Q: How does a binder cover exposed aromatic side chains while also satisfying the charges and backbone groups around them? That is the problem at this site on a bacterial acyl-CoA-binding protein.

The target sequence is: MSDLQARFEEAVAQSKTLPERPDNFTLLRIYALFKQGTEGDVSGTRPGMTDFVGRAKFDAWEMLKGKSKEEAQEAYVALVDELKG

The starting minibinder, of 94 residues, is: SVNLKKVFKVLEEMDKIPENDEEKFSKKFKEVLKLLIKAAKKGEDPKFTRIFLKVIKDVYMEMFDEEERDPEFLKLLKEAEKEIAKAEIAAANN

Co-folded model of the target and the binder:
Amino acid sequence: MSDLQARFEEAVAQSKTLPERPDNFTLLRIYALFKQGTEGDVSGTRPGMTDFVGRAKFDAWEMLKGKSKEEAQEAYVALVDELKG
Amino acid sequence: SVNLKKVFKVLEEMDKIPENDEEKFSKKFKEVLKLLIKAAKKGEDPKFTRIFLKVIKDVYMEMFDEEERDPEFLKLLKEAEKEIAKAEIAAANN
Repeated sequence: MSDLQARFEEAVAQSKTLPERPDNFTLLRIYALFKQGTEGDVSGTRPGMTDFVGRAKFDAWEMLKGKSKEEAQEAYVALVDELKG
Repeated sequence: SVNLKKVFKVLEEMDKIPENDEEKFSKKFKEVLKLLIKAAKKGEDPKFTRIFLKVIKDVYMEMFDEEERDPEFLKLLKEAEKEIAKAEIAAANN
């Protein structure tokens, strides 16, 4: 297990125990970095017409297209560290 | 990101609107555009401002045929695109 992978897995666990629950917009940012860091570039079908939150999630992940899994994991760790205070 | 947080909350509300209630959607579409204009003018995250604009624009254009489109929505959309483009340029220079 790489040092980054270990830090990423720790950050994922920590994101579930943050001292304050982040607002839903911040959760969107966390979601997109998690998807890019675990699955890579956006894939699958963009959600249907009246799934506004789902489309926002898909498009936020799509914005990260081209960022390596490692870069996304580093950004995820940094974001969770910021939220921890 | 005060205005972008409000946009996301409005999107959550819109997910609950029955698909055939076009009047409610029309009001919410305009509410989101007004918030996006405010977000852009305040320099809130332009990348997410653009994402939310795309979501709203794409759904609106899918929902309403060209003959049915509200002139007020189209005016607000034009303003939002202009302000977001300005915010993106400002962010690129910083």

A: Its first and third helices make most of the contacts, spanning target Phe25 and Phe52. The binder has its own Phe25 and Phe52, so the chain matters. Every structure and binding outcome here comes from computation, not experiment.

Q: The first step is F48D. Binder Phe48, in helix 3, lies against target Phe25, Leu28, Arg29 and Met63. What happens?

A: It ranks worse, so the starting design remains the template, the best design so far. Asp48 reaches only target Phe25. A short, charged side chain probably covers this largely nonpolar patch poorly.

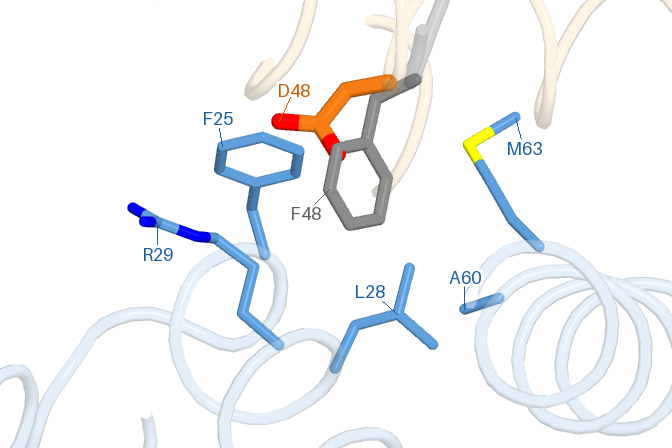
F48D, with the old side chain gray, the new one orange, and target residues including Phe25, Leu28 and Met63 blue. Throughout, dashed lines are the polar contacts of just the one model drawn; a bond that most other predictions lack is treated as absent in the text.

Q: Binder Ile51, a turn along, touches target Asp59, Ala60 and Met63. What about I51V?

A: It is predicted to improve binding and becomes the template. Val51 keeps the same partners, while binder Val55 trades target Phe52 for Asp59. The smaller residue may let the helix settle more comfortably.

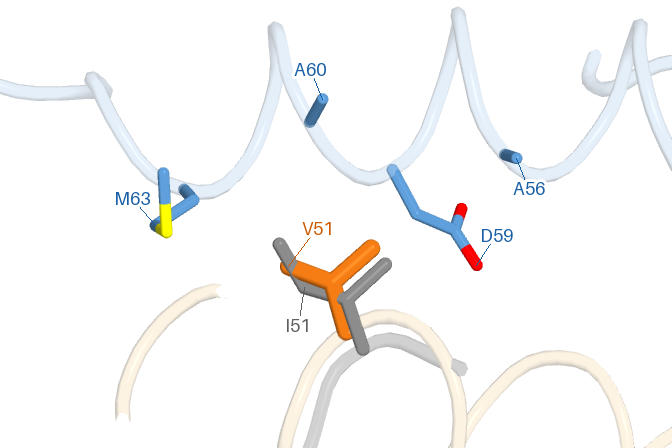
I51V beside target Asp59, Ala60 and Met63.

Q: And V55H, where binder Val55 meets target Arg55, Ala56 and Asp59?

A: That ranks worse. His55 hydrogen-bonds to the backbone of target Met49 and touches Phe52 and Arg55, but neighbouring binder residues lose target Ala60 and Leu28. The ring may be too bulky here.

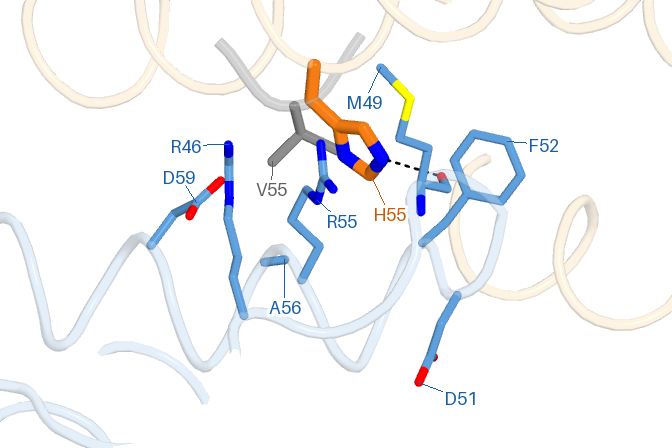
V55H among target Met49, Phe52, Arg55 and Ala56.

Q: Next is E19P+F52Y+D58P. In a binder loop, Glu19 hydrogen-bonds to target Thr50. In helix 3, binder Phe52 contacts target Phe25, Leu28 and Ala56, and binder Asp58 forms a salt bridge with target Arg46.

A: The combination ranks far worse. Pro19 has no lasting contact, Tyr52 keeps only target Phe25, and Pro58 merely grazes target Met49. Proline may distort helix 3, though this step cannot separate the edits.

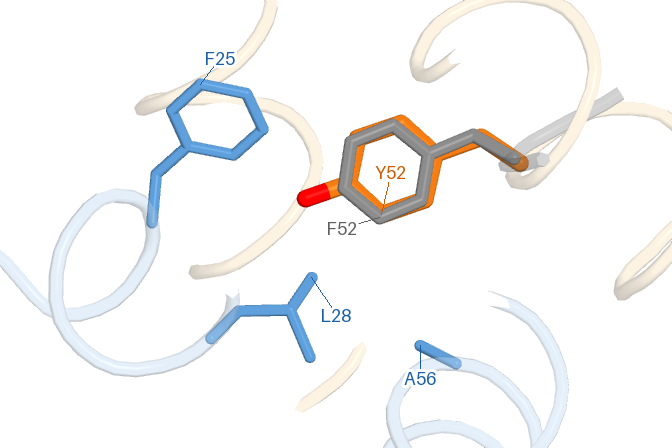
F52Y with target Phe25, Leu28 and Ala56.

Q: What does D15L do? Binder Asp15, in helix 1, hydrogen-bonds to the backbone of target Phe52 and Val53, near the like charge of target Asp51.

A: It is predicted to impair binding greatly. Leu15 touches those same residues, but its side chain cannot hydrogen-bond. The backbone bonds apparently matter more than relief from charge repulsion.

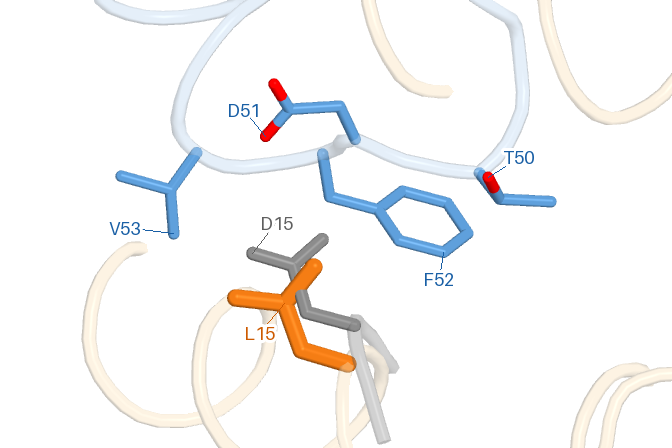
D15L beside target Asp51, Phe52 and Val53.

Q: Binder Val59, in helix 3, rests against target Met49, Phe52 and Arg55. How does V59S fare?

A: It ranks better and is carried forward. Ser59 still touches target Met49 and Phe52, and adds hydrogen bonds to the Met49 backbone and Arg55. A small hydroxyl seems to satisfy polar groups that valine can only cover.

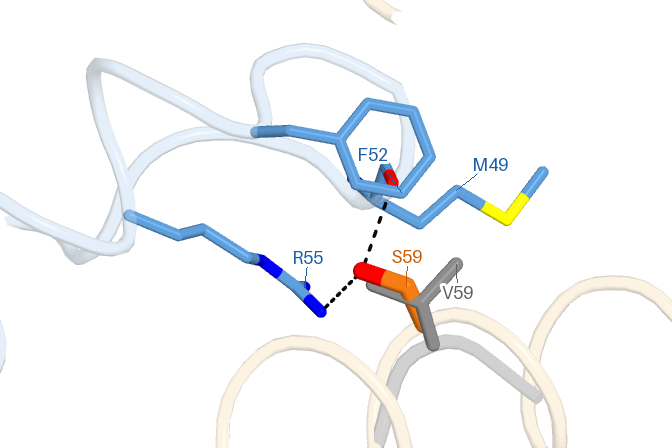
V59S with target Met49, Phe52 and Arg55.

Q: K5E reverses a charge in helix 1, where binder Lys5 touches target Phe25 and pairs with target Asp23. What follows?

A: The ranking is about the same, and the template stays. Glu5 sits near the like charge of target Asp23 but hydrogen-bonds to the backbone of Asn24 and Phe25, which may offset the lost salt bridge.

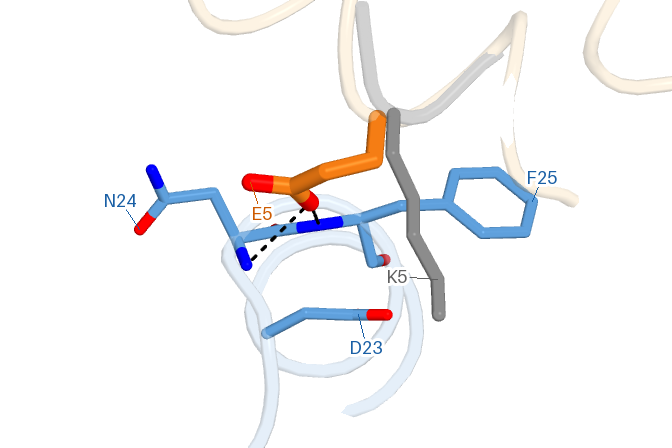
K5E near target Asp23, Asn24 and Phe25.

Q: What about F52Y alone, at the binder ring facing target Phe25, Leu28 and Ala56?

A: Predicted binding hardly changes, so phenylalanine stays. Tyr52 keeps all those contacts. This points toward the prolines in the earlier combination, although the template then lacked Ser59.

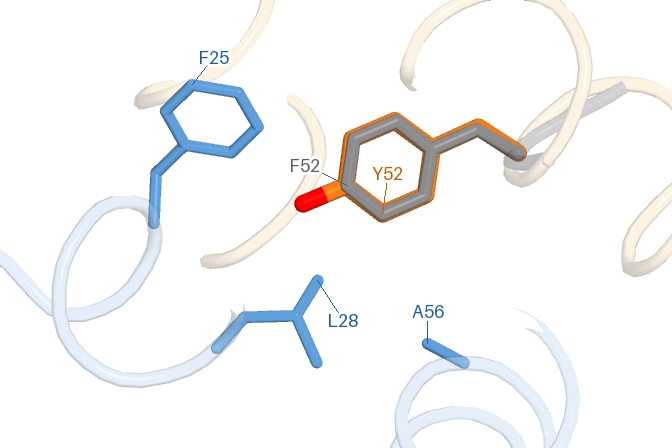
F52Y against target Phe25, Leu28 and Ala56.

Q: Now take F8A+K9D+F48Y. In helix 1, binder Phe8 touches target Asn24, Leu28 and Val53, while binder Lys9 has no stable partner. Binder Phe48 covers the patch around target Leu28.

A: Together they rank better and form the new template. Ala8 touches target Asn24 and Phe25, Asp9 hydrogen-bonds to target Asn24, and Tyr48 keeps the old ring's partners. A closer fit around target Asn24 may help, but no single edit can take the credit.

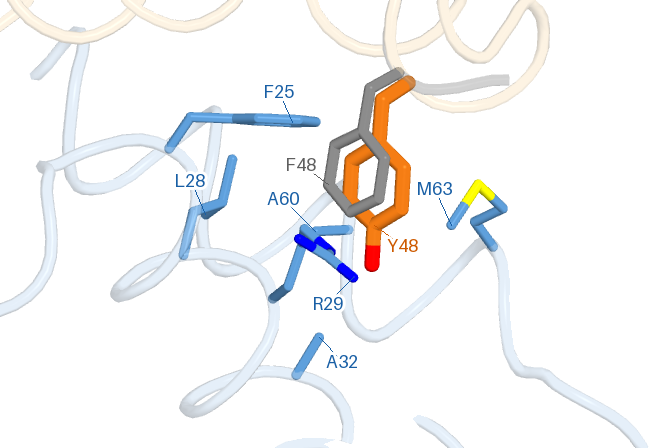
F48Y among target Phe25, Leu28, Arg29 and Met63.

Q: What of F29V+Y48W+V51W? Binder Phe29, in helix 2, touches target Phe52. Binder Tyr48 covers target Phe25, Leu28, Arg29 and Met63, and binder Val51 meets target Asp59, Ala60 and Met63.

A: This ranks far worse, and the binder shifts. Val29 still reaches target Phe52 and Trp51 adds contacts, but Trp48 loses target Arg29 and Met63, and the binder's first residues lose contacts with target Phe25 and Asp23. The tryptophans may crowd the interface, though neither is tested alone.

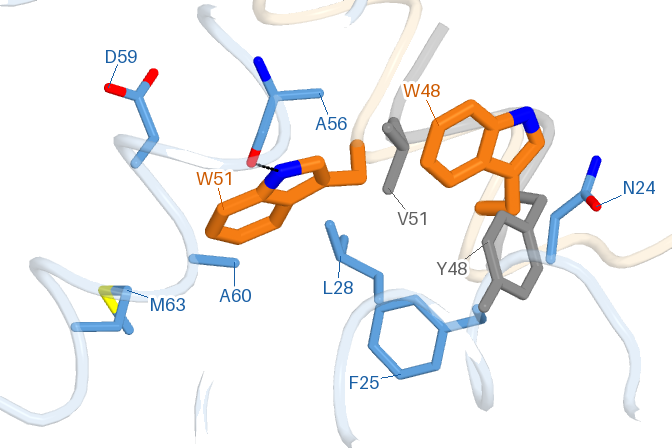
V51W+Y48W near target Phe25, Leu28 and Met63, with the old binder laid onto the new pose.

Q: Binder Glu12, in helix 1, lies against target Asn24 and Val53. And E12D?

A: It ranks about level and is not kept. The shorter Asp12 only brushes those residues, suggesting that these contacts contribute little.

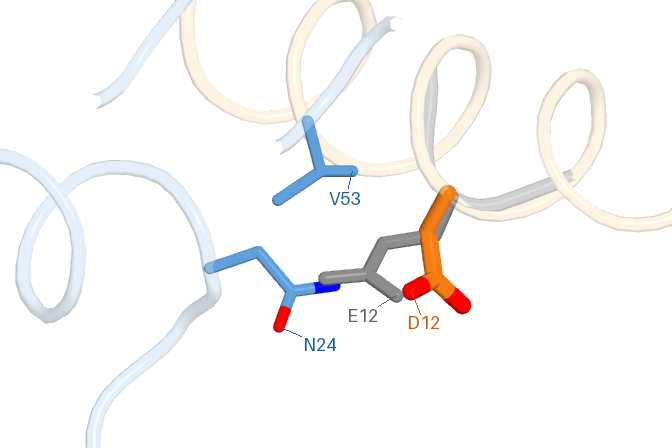
E12D beside target Asn24 and Val53.

Q: How about E19R, where binder Glu19 now just grazes target Thr50?

A: The prediction is essentially unchanged, and the template stands. Arg19 hydrogen-bonds to target Thr50, but a bond from a long side chain on a loop may be worth little.

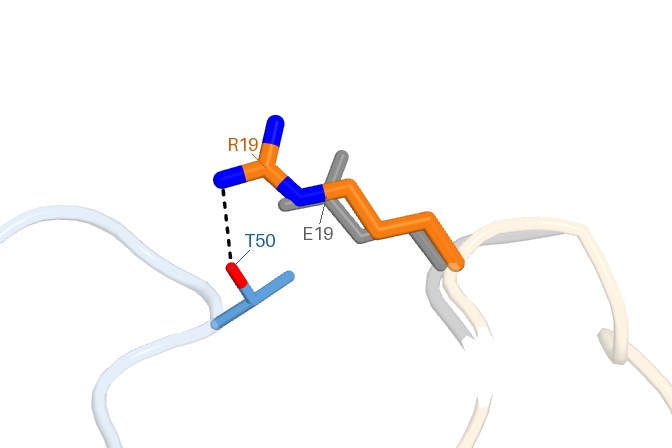
E19R with target Thr50.

Q: Binder Phe25, in helix 2, leans on target Phe52. What does F25M do?

A: It ranks about the same and is left behind. Binder Met25 preserves the contact, so a flexible nonpolar chain can apparently replace the ring.

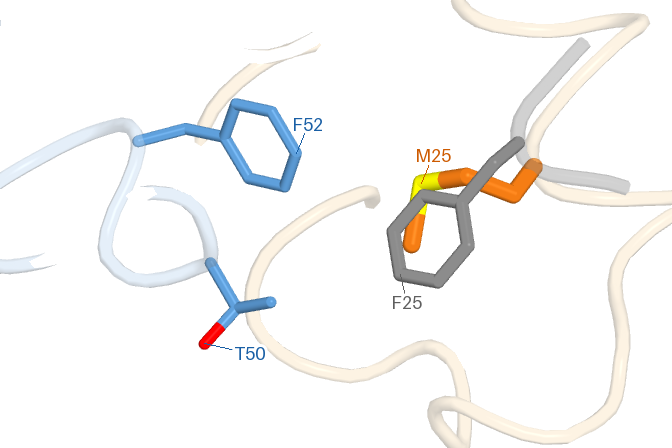
F25M near target Thr50 and Phe52.

Q: D15N returns to the binder aspartate that bonds to the backbone of target Phe52 and Val53. What happens?

A: Predicted binding holds steady, and Asp15 stays. Asn15 retains the backbone bonds and adds one to target Asp51. Set beside D15L, this suggests that the position needs hydrogen bonding more than charge.

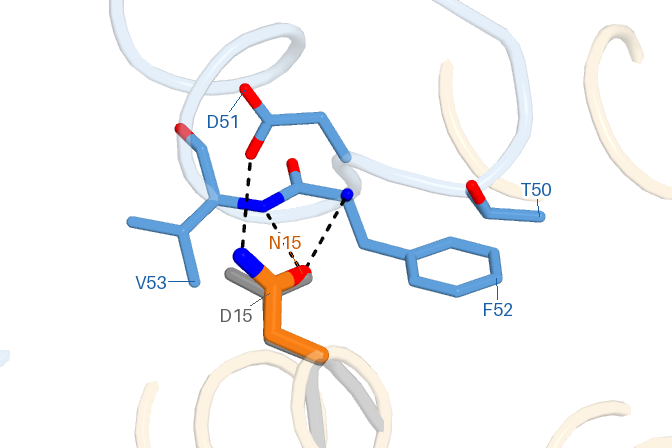
D15N beside target Asp51, Phe52 and Val53.

Q: And D58E, where binder Asp58 pairs with target Arg46?

A: There is no real change in rank, so the template stays. Glu58 keeps the salt bridge, and either acid seems to reach. Binder Lys54 also gains a salt bridge with target Glu62, and the contacts do not explain why this brings no benefit.

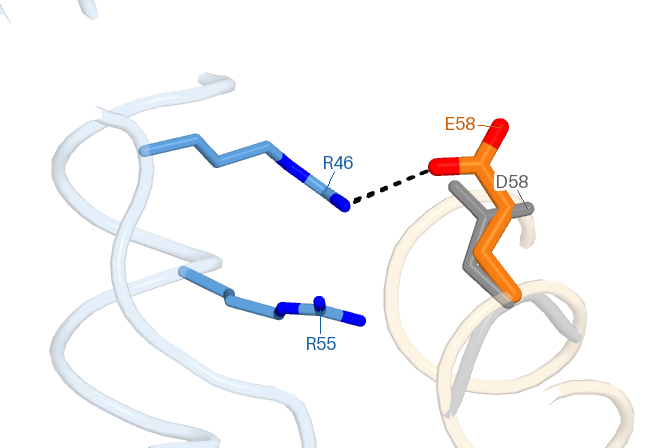
D58E with target Arg46 and Arg55.

Q: Binder Leu4, early in helix 1, rests on target Phe25. How does L4D fare?

A: It ranks far worse. Asp4 makes no lasting contact, binder Ser1 loses target Phe25, and binder Lys5 loses its salt bridge to target Asp23. Leucine probably anchors this end of the helix on a ring that a carboxylate suits poorly.

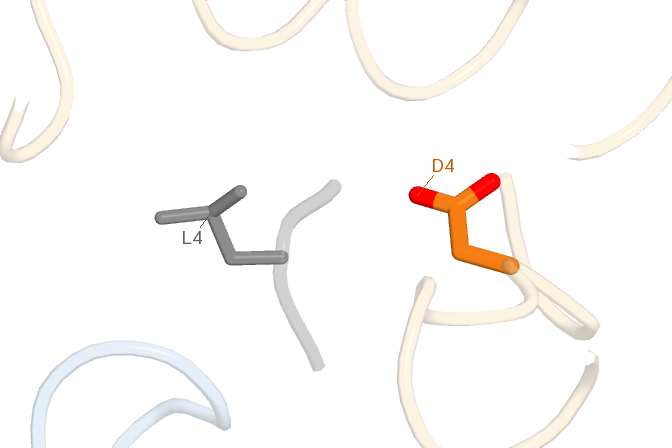
L4D, with the old binder laid onto the new pose and no target residue close enough to draw.

Q: What about L4Y+F25Y+F29N? Binder Leu4 touches target Phe25, while binder Phe25 and Phe29 both meet target Phe52.

A: The set is predicted to impair binding. Both tyrosines keep their partners, but Asn29 scarcely reaches target Phe52, and binder Ser1 and Lys5 lose target Phe25. Poorer cover of either target ring could be responsible.

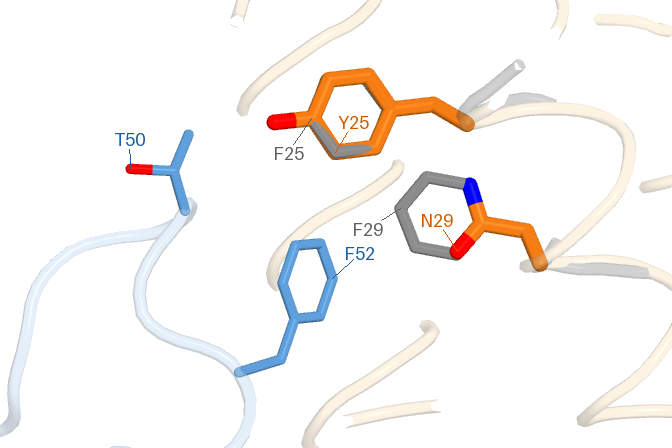
F25Y+F29N near target Thr50 and Phe52.

Q: Binder Ser59 hydrogen-bonds to target Arg55 and the target Met49 backbone. What does S59F do?

A: That ranks far worse. Phe59 spreads over target Gly48 through Phe52, plus Arg55, but the hydrogen bonds vanish and binder Tyr48, Phe52 and Val55 lose contacts. The ring probably pushes helix 3 out of place.

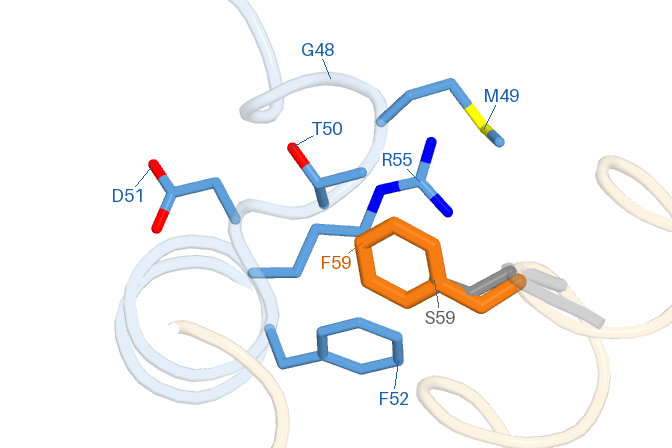
S59F among target Met49, Phe52 and Arg55.

Q: Which design ranks best overall?

A: The one carrying F8A+K9D+F48Y+I51V+V59S. It ranks far better than the start, and its interface is predicted with confidence.

Its sequence is: SVNLKKVADVLEEMDKIPENDEEKFSKKFKEVLKLLIKAAKKGEDPKYTRVFLKVIKDSYMEMFDEEERDPEFLKLLKEAEKEIAKAEIAAANN

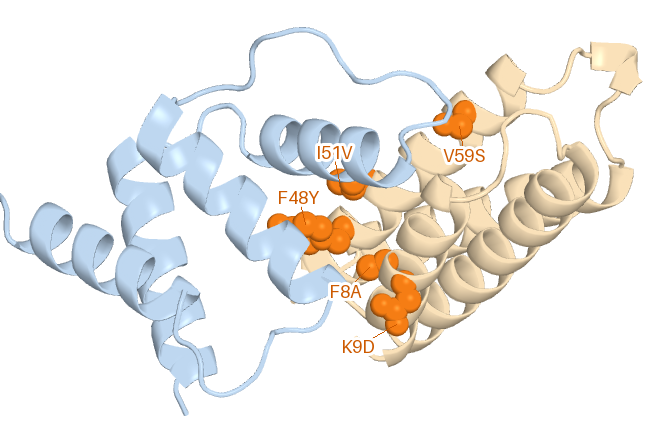
The final complex, with the target pale blue, the binder pale orange, and side chains that differ from the start as orange spheres.

Q: So what does this target want from a binder?

A: The predictions favor nonpolar cover for its exposed rings. Binder Leu4 and aromatic residues at binder positions 48 and 52 gather around target Phe25. Binder Leu11, Met14, Phe25 and Phe29 surround target Phe52, with methionine tolerated at binder position 25.

They also favor compact residues along helix 3, with valine at 51 and 55, and hydrogen bonds to the target backbone from serine at 59 and aspartate or asparagine at 15. Binder Ala8, Asp9 and Tyr48 are supported only as a group, while binder positions 5, 12, 19 and 58 tolerate the charged replacements tried.

The predictions argue against aspartate at 4 or 48, leucine at 15 and rings at 55 or 59. With less certainty, they also disfavor proline within helix 3 and paired tryptophans at 48 and 51.